The target is a winged helix DNA-binding protein from Actinomycetes.

Target sequence: MTNLEKFLSLRSFVNSVESKGLVYGASFSEFVILRAIDADGDPGIRRVDLAKAVELSVSGVTRALQPLEKQGYVMQQESAMDARERRVVLTAAGKELFNDIAANVDQRLEQMDSEFQALIAGLN

Starting binder sequence: MSPEERRELERRLEVAKRELYEAWRRYQEAMRAGDPRAARYYSRAVKANVERVLKILERIYLGQ

Computed backbone of the complex, before any changes:
Amino acid sequence: MTNLEKFLSLRSFVNSVESKGLVYGASFSEFVILRAIDADGDPGIRRVDLAKAVELSVSGVTRALQPLEKQGYVMQQESAMDARERRVVLTAAGKELFNDIAANVDQRLEQMDSEFQALIAGLN
Amino acid sequence: MSPEERRELERRLEVAKRELYEAWRRYQEAMRAGDPRAARYYSRAVKANVERVLKILERIYLGQ
């Protein structure tokens, strides 16, 4: 690979990191939401706390949760002590979805790391 | 270019490559952690360090 080709490849790789939406894409946003719910465990997380954790508005969280609830991946629970306190939890299917997305994120990052290592190895 | 100038550029390249690699590791950690704020920060750091590496390489191989 010529030095010019190496330069273009490295710049293209960096641009693909930003443009492929790994930071801002729907699947990463879904991963962030599911991870935040999973981290709070069985009592669940309030929507206001979830919004803070994932840097969305409460309405943004509500919109993101709607399809997940419809498909059975999340559910809302009321506290036995306080029916006004609603918390979001992962269902068993939601936990499986979260684990699958986490594995997919890890696989994509591993592929990107292999490309990165190959590009850097020739820079001298 | 003088041998001294070439050696200095090569030293700067190695430093820039190490900083690029560290930013890349931090980016991957942030992504695996689902930490969008850190992921954005380290994504920008990766881009900045790639540009530094490319600027040094241009001087060594293309821009002399």

All structures and binding outcomes here are predicted by computation, and none comes from an experiment.

Q: What happens when binder tyrosine 27, in helix 1, is changed to phenylalanine?

A: Predicted binding is weaker, so the starting design remains the parent sequence. Tyr27 rests against target Val17. Phenylalanine, the same ring without the hydroxyl, keeps that contact and adds target Val23, while binder Tyr61 loses touch with target Asn124. The hydroxyl may matter, but the contacts do not show how.

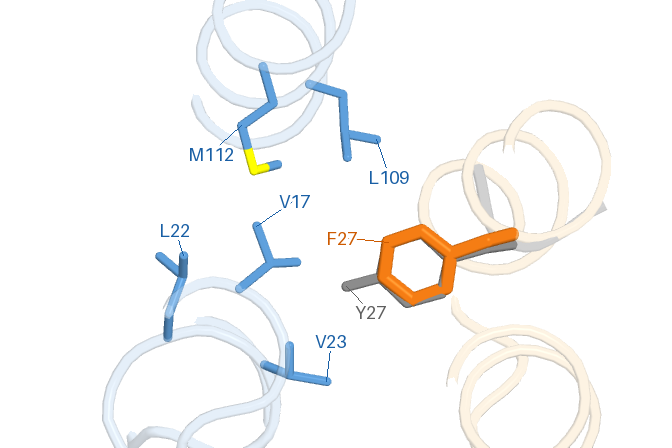
Tyrosine 27 to phenylalanine near target Val17 and Val23, with the old side chain gray, the new one orange and target residues blue. Here and below, any dashes link polar atoms that lie close in one sampled model; the text counts only contacts that most of the models share.

Q: How does a candidate fare with lysine 47 to tyrosine and tyrosine 61 to asparagine, both in helix 2?

A: Predicted binding is about the same, and neither change is kept. Lys47 lies against target Val14 and forms a salt bridge with Glu18. The binder now docks differently, with Tyr47 among target Phe13, Phe28, Phe31 and Val105, hydrogen bonding to the backbone of Val105 and Leu109. Asn61 retains contact with target Asn3 and bonds to its backbone, giving up Asn124.

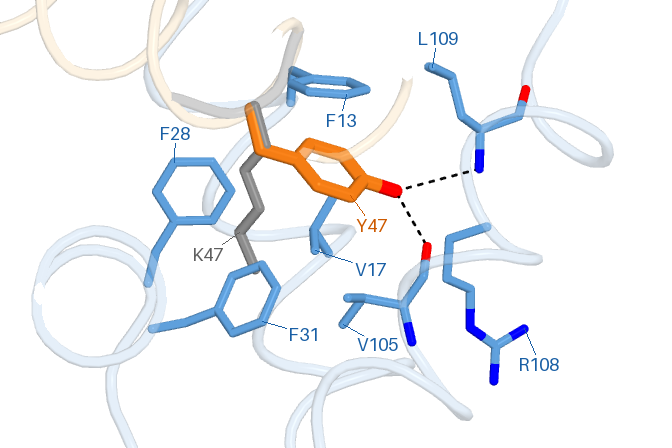
Overlay of lysine 47 to tyrosine, with target Phe13, Phe28, Phe31 and Val105.

Q: What about tyrosine 27 to lysine together with glutamate 58 to proline?

A: The calculation strongly disfavors the pair and finds no reliable binding arrangement. Lysine puts a charge where a ring met target Val17. Glu58 only grazes target Phe7, but proline could disrupt helix 2. Either change might be responsible.

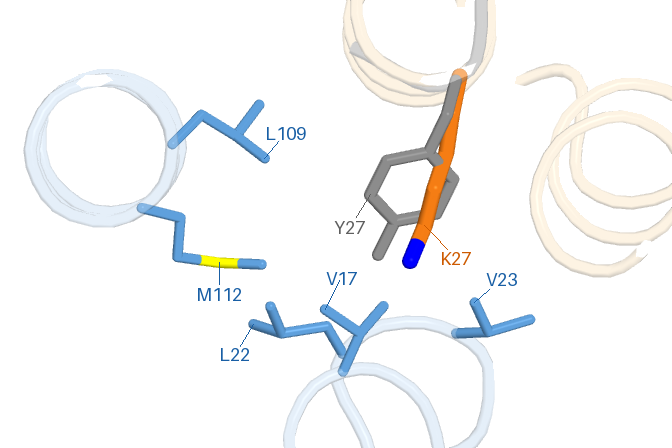
Overlay of tyrosine 27 to lysine, with target Val17, Leu22 and Val23.

Q: What does lysine 47 to phenylalanine do on its own?

A: It is predicted to weaken binding greatly. The salt bridge to target Glu18 disappears and the binder shifts, setting the ring against target Phe13, Val17, Phe28, Val105 and Leu109. Unlike tyrosine, it has no hydroxyl to bond with the backbone there. That could explain the difference, although the tyrosine candidate also carries another change.

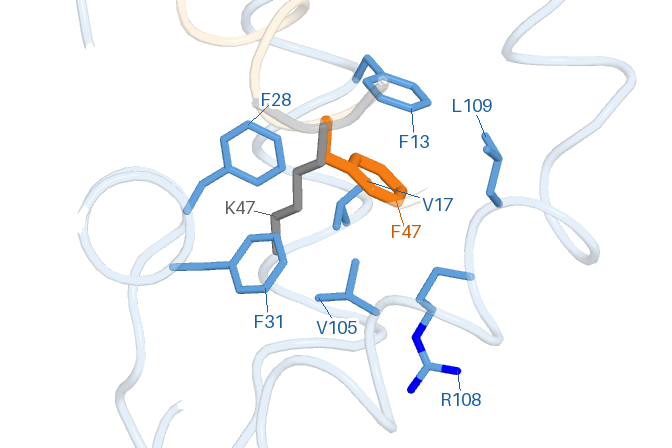
Overlay of lysine 47 to phenylalanine, with target Phe13, Val17, Phe28 and Leu109.

Q: Does glutamate 14 to aspartate, in helix 1, affect the prediction?

A: Predicted binding is essentially unchanged, and the parent sequence stays. Neither acid makes a lasting contact with the target, so shortening the side chain probably costs little. Some packing elsewhere rearranges, with binder Val50 leaving target Val14 for Phe7 and Arg11.

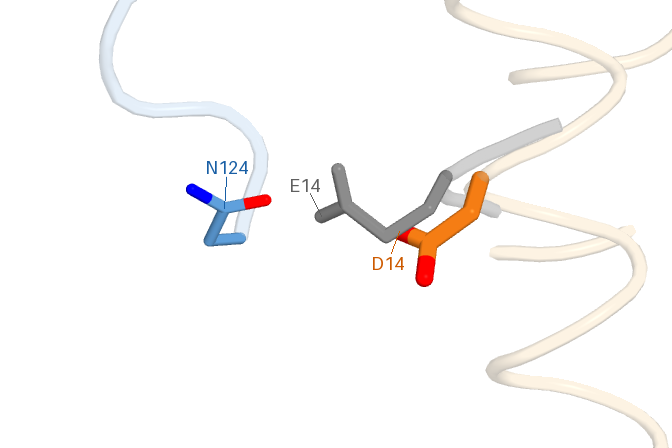
Glutamate 14 to aspartate, shown with target Asn124.

Q: What follows from glutamate 51 to tryptophan with glutamate 58 to aspartate?

A: Predicted binding is far weaker, with no dependable placement of the binder. Glu51 forms a salt bridge with target Arg11, which a bulky, neutral tryptophan cannot replace. That is a plausible cause, but aspartate also suits helices less well than glutamate, and the effects cannot be separated.

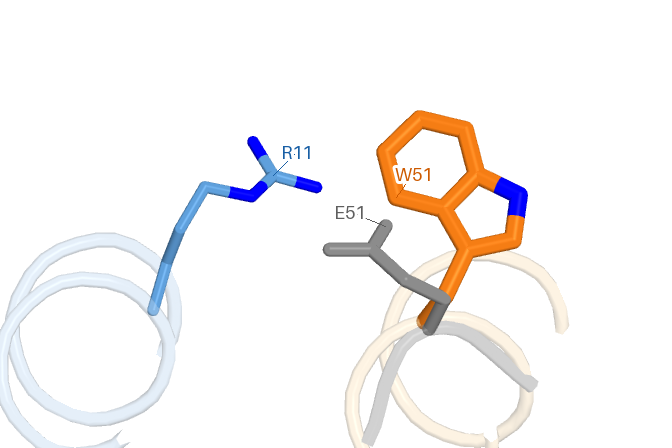
Overlay of glutamate 51 to tryptophan, with target Arg11.

Q: How is valine 50 to proline, midway along helix 2, judged?

A: The calculation disfavors it. Proline touches target Leu10 and Val14 just as valine does, but binder Leu57 loses target Phe7 and binder Gln28 no longer packs against target Leu109. Proline lacks the backbone hydrogen that a helix needs for bonding, so strain may be the cause.

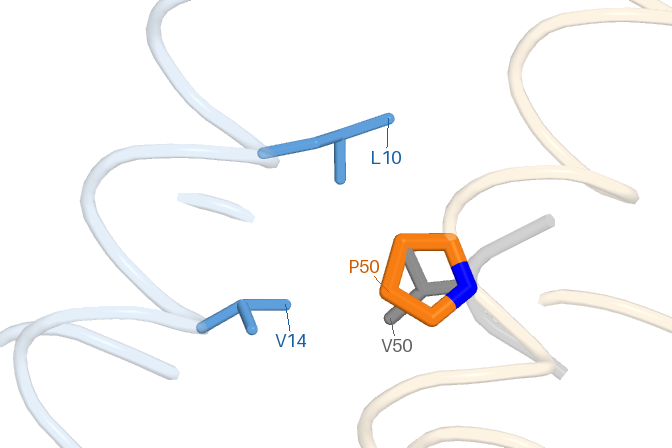
Valine 50 to proline beside target Leu10 and Val14.

Q: What is the effect of glycine 34 to tyrosine, in the loop between the helices?

A: This change is predicted to weaken binding. Glycine only brushes the target, whereas tyrosine settles against its Phe28, Phe31 and Arg35. However, binder Arg32 loses its salt bridge to target Asp106, and binder Asp35 comes close to the like-charged target Glu55. The turn may depend on glycine's flexibility.

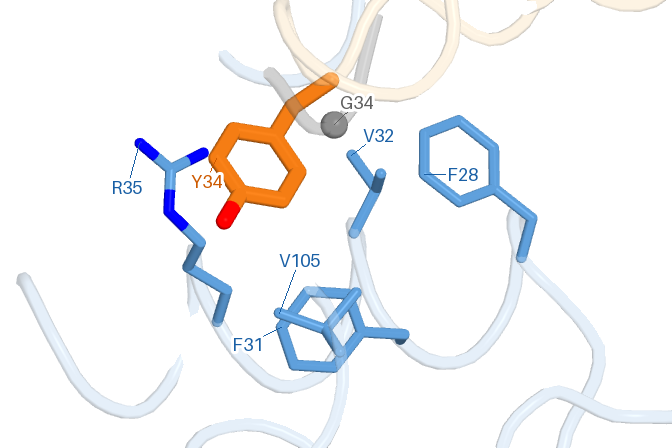
Glycine 34 to tyrosine near target Phe28, Phe31 and Arg35.

Q: And arginine 32 to tryptophan, at the end of helix 1?

A: Predicted binding is much weaker. Tryptophan keeps the backbone hydrogen bond to target Arg35 and the contact with Leu109, and spreads over Phe31, Ala102, Val105 and Asp106. It cannot form arginine's salt bridge with Asp106, which suggests that the charge pair is worth more here than broader packing.

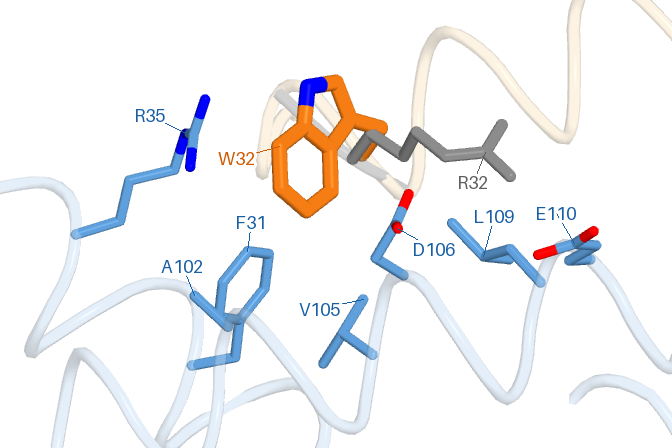
Arginine 32 to tryptophan among target Phe31, Arg35, Asp106 and Leu109.

Q: What comes of tyrosine 61 to leucine, near the end of helix 2?

A: Predicted binding is stronger, and this candidate becomes the parent sequence. Tyrosine touches target Asn3 and Asn124, hydrogen bonding to the latter's backbone. Leucine keeps Asn3 and trades Asn124 for Phe7, whose nonpolar ring probably suits it. Elsewhere, binder Val46 gains target Val17, while binder Gln28 releases target Leu109.

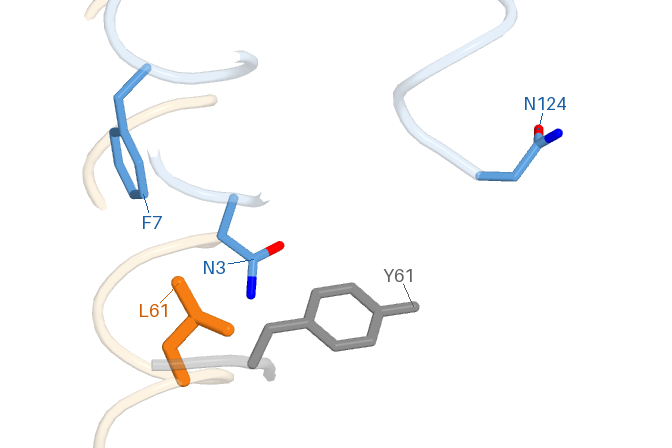
Tyrosine 61 to leucine with target Asn3, Phe7 and Asn124.

Q: How does the binder respond to leucine 20 to asparagine, in helix 1?

A: The change is heavily disfavored by the calculation, which no longer settles on a trustworthy complex. Leu20 sits against target Phe116 and Ile120. These nonpolar side chains offer asparagine's amide no hydrogen bond partners, so an important hydrophobic anchor is probably lost.

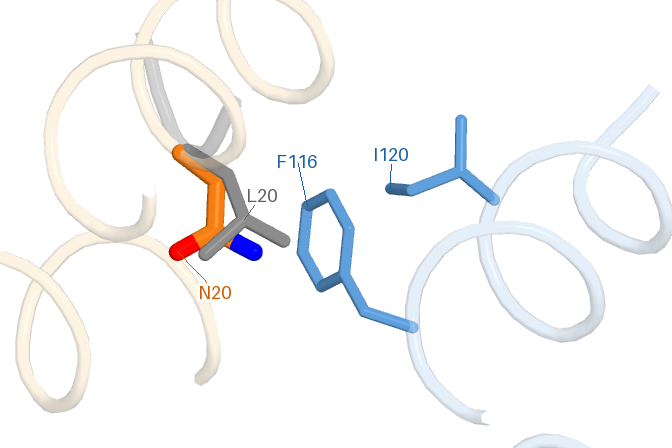
Overlay of leucine 20 to asparagine, with target Phe116 and Ile120.

Q: What does glutamate 58 to lysine do?

A: It leaves predicted binding roughly level and is not adopted. In the current parent sequence Glu58 leans on target Phe7, which lysine only skims. Since reversing the charge matters so little, this position appears peripheral.

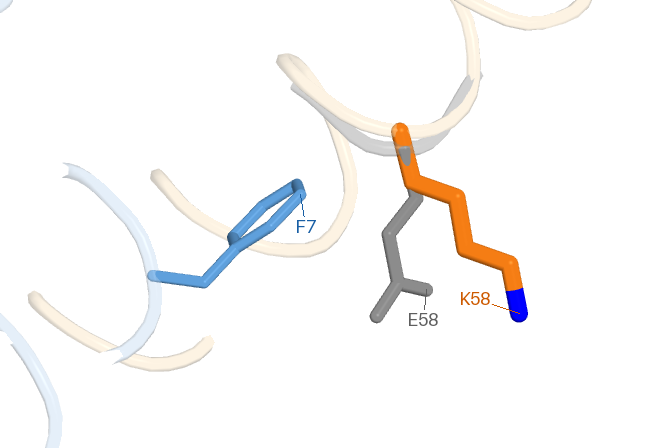
Glutamate 58 to lysine beside target Phe7.

Q: How do alanine 39 to valine and valine 53 to isoleucine, both in helix 2, perform together?

A: They are predicted to strengthen binding, and both join Leu61 in the parent sequence. Val39 keeps alanine's contact with target Phe28 and adds Lys20, which binder Met31 now also reaches. Ile53 rests against target Leu123, where valine hardly made contact. Slightly larger nonpolar side chains may fill small gaps, though neither change can be credited alone.

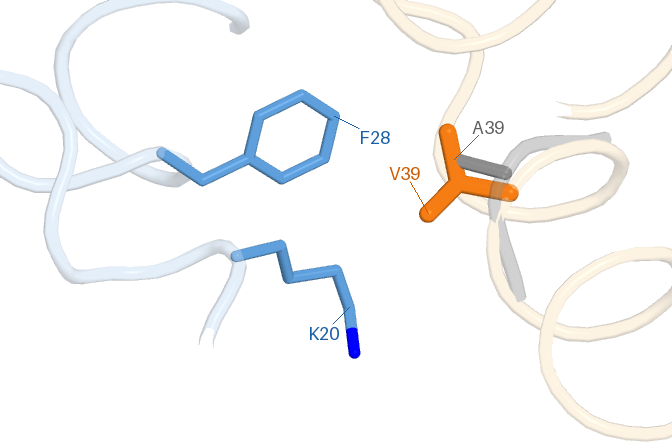
Alanine 39 to valine with target Lys20 and Phe28.

Q: What results from tyrosine 21 to leucine, in helix 1, plus lysine 47 to tryptophan?

A: Predicted binding is far weaker. Tyr21 packs against target Phe116, while Leu21 merely grazes Ile120. Trp47 abandons the salt bridge to target Glu18 and lodges among Phe13, Val17, Phe28, Phe31, Val105 and Leu109 in an altered docking. The blame cannot be divided, but every aromatic tried at 47 accompanies a shifted binder and no predicted gain.

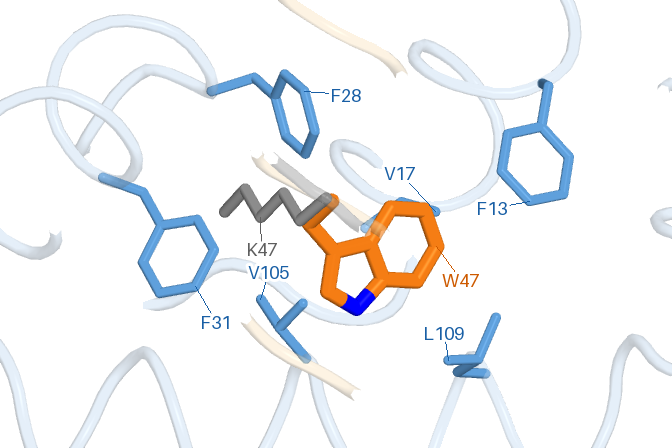
Overlay of lysine 47 to tryptophan, with target Phe13, Phe28, Phe31 and Leu109.

Q: What is predicted for valine 50 to tryptophan?

A: The calculation disfavors it by a wide margin. Valine covers target Leu10 and Val14, and tryptophan extends to Phe13, Phe116 and Leu119 as well. Meanwhile, binder Trp24 loses target Val17 and binder Val46 loses target Phe13. The large ring probably crowds its neighbors out of place.

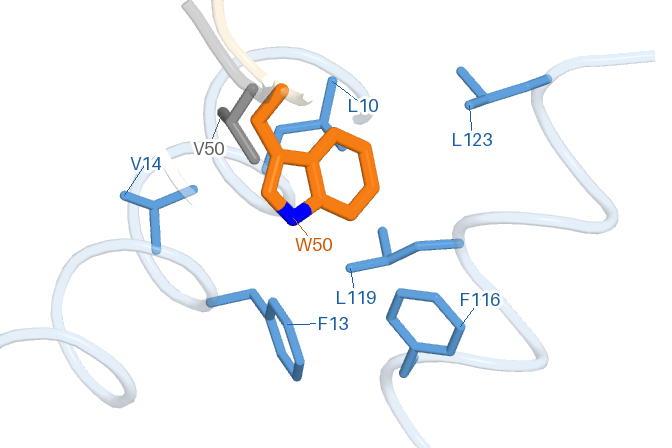
Valine 50 to tryptophan among target Leu10, Phe13, Val14 and Phe116.

Q: What about serine 43 to glutamate, in helix 2, with valine 50 to isoleucine?

A: Predicted binding holds about steady, and the parent sequence stands. Ser43 scarcely reaches target Val17 and Glu18. Glutamate contacts Val17 and forms a salt bridge with target Lys20, but sits near the negative Glu18, so attraction and repulsion may cancel. Ile50 preserves valine's contacts with target Leu10 and Val14.

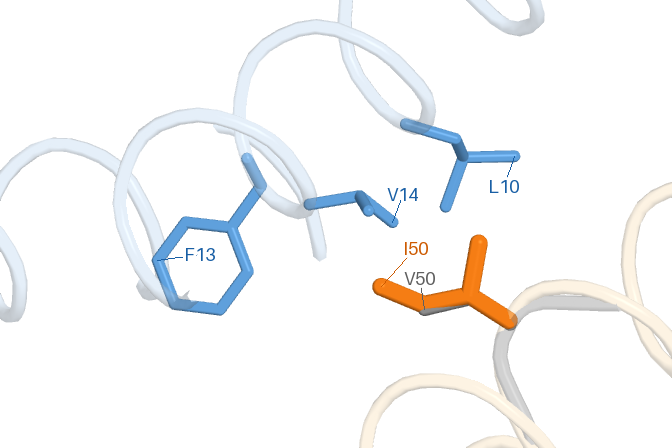
Valine 50 to isoleucine near target Leu10, Phe13 and Val14.

Q: What happens with proline 36 to arginine, at the start of helix 2?

A: The calculation shows no clear preference, and the change is not kept. Proline packs against target Val32 and Glu55. Arginine only brushes them and forms no salt bridge, perhaps because binder Arg37 and Arg40 already lie at Glu55.

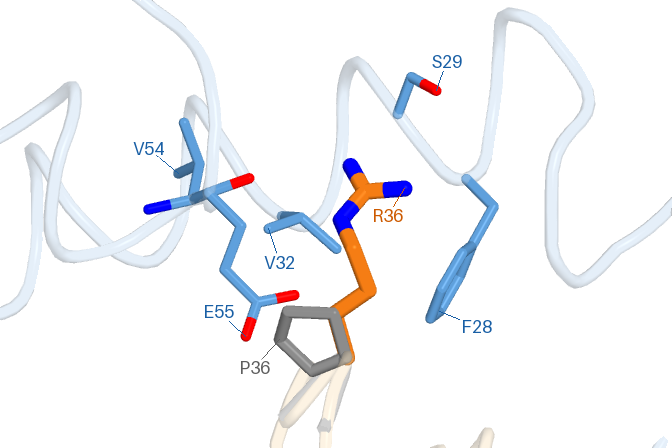
Proline 36 to arginine near target Ser29, Val32, Val54 and Glu55.

The best design overall carries tyrosine 61 to leucine, alanine 39 to valine and valine 53 to isoleucine. Its predicted binding is much stronger than the starting design's, and its interface is modelled with confidence.

Final binder sequence: MSPEERRELERRLEVAKRELYEAWRRYQEAMRAGDPRAVRYYSRAVKANVERILKILERILLGQ

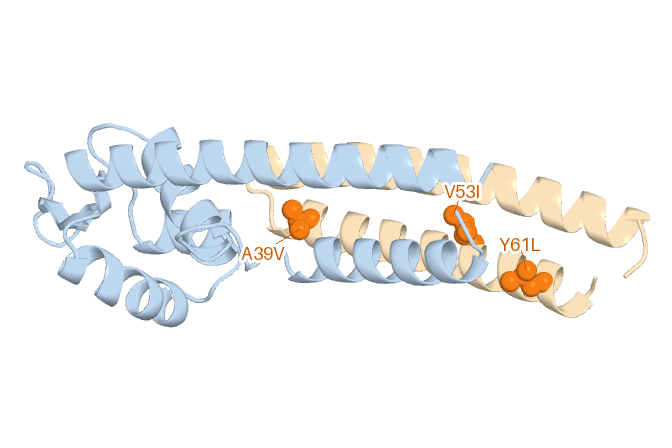
The final complex, with the target pale blue, the binder pale orange and the side chains that differ from the start as orange spheres.

For this target, the predictions favor closely fitted nonpolar side chains on both binder helices. In helix 1, Leu20 meets target Phe116, and Tyr27 is preferred to phenylalanine at target Val17. Trp24, never varied, covers target Phe13, Met112 and Phe116 and hydrogen bonds to Asp113. In helix 2, the favored residues are aliphatic: valine or isoleucine at 50 against target Leu10 and Val14, Leu61 alongside Leu54 and Leu57 at target Phe7, and Val39 with Ile53 at target Phe28 and Leu123, respectively.

Around this core, the predictions favor keeping complementary charges: binder Arg32 with target Asp106, Lys47 with Glu18 and, less certainly, Glu51 with Arg11. Binder Arg37 and Arg40, also never varied, pair with target Glu55. Positions 14, 36 and 58 allow some variation. The calculations argue against a polar side chain at 20, proline at 50, and large rings at 32, 34, 47 or 50, where extra contacts bring no predicted gain in binding.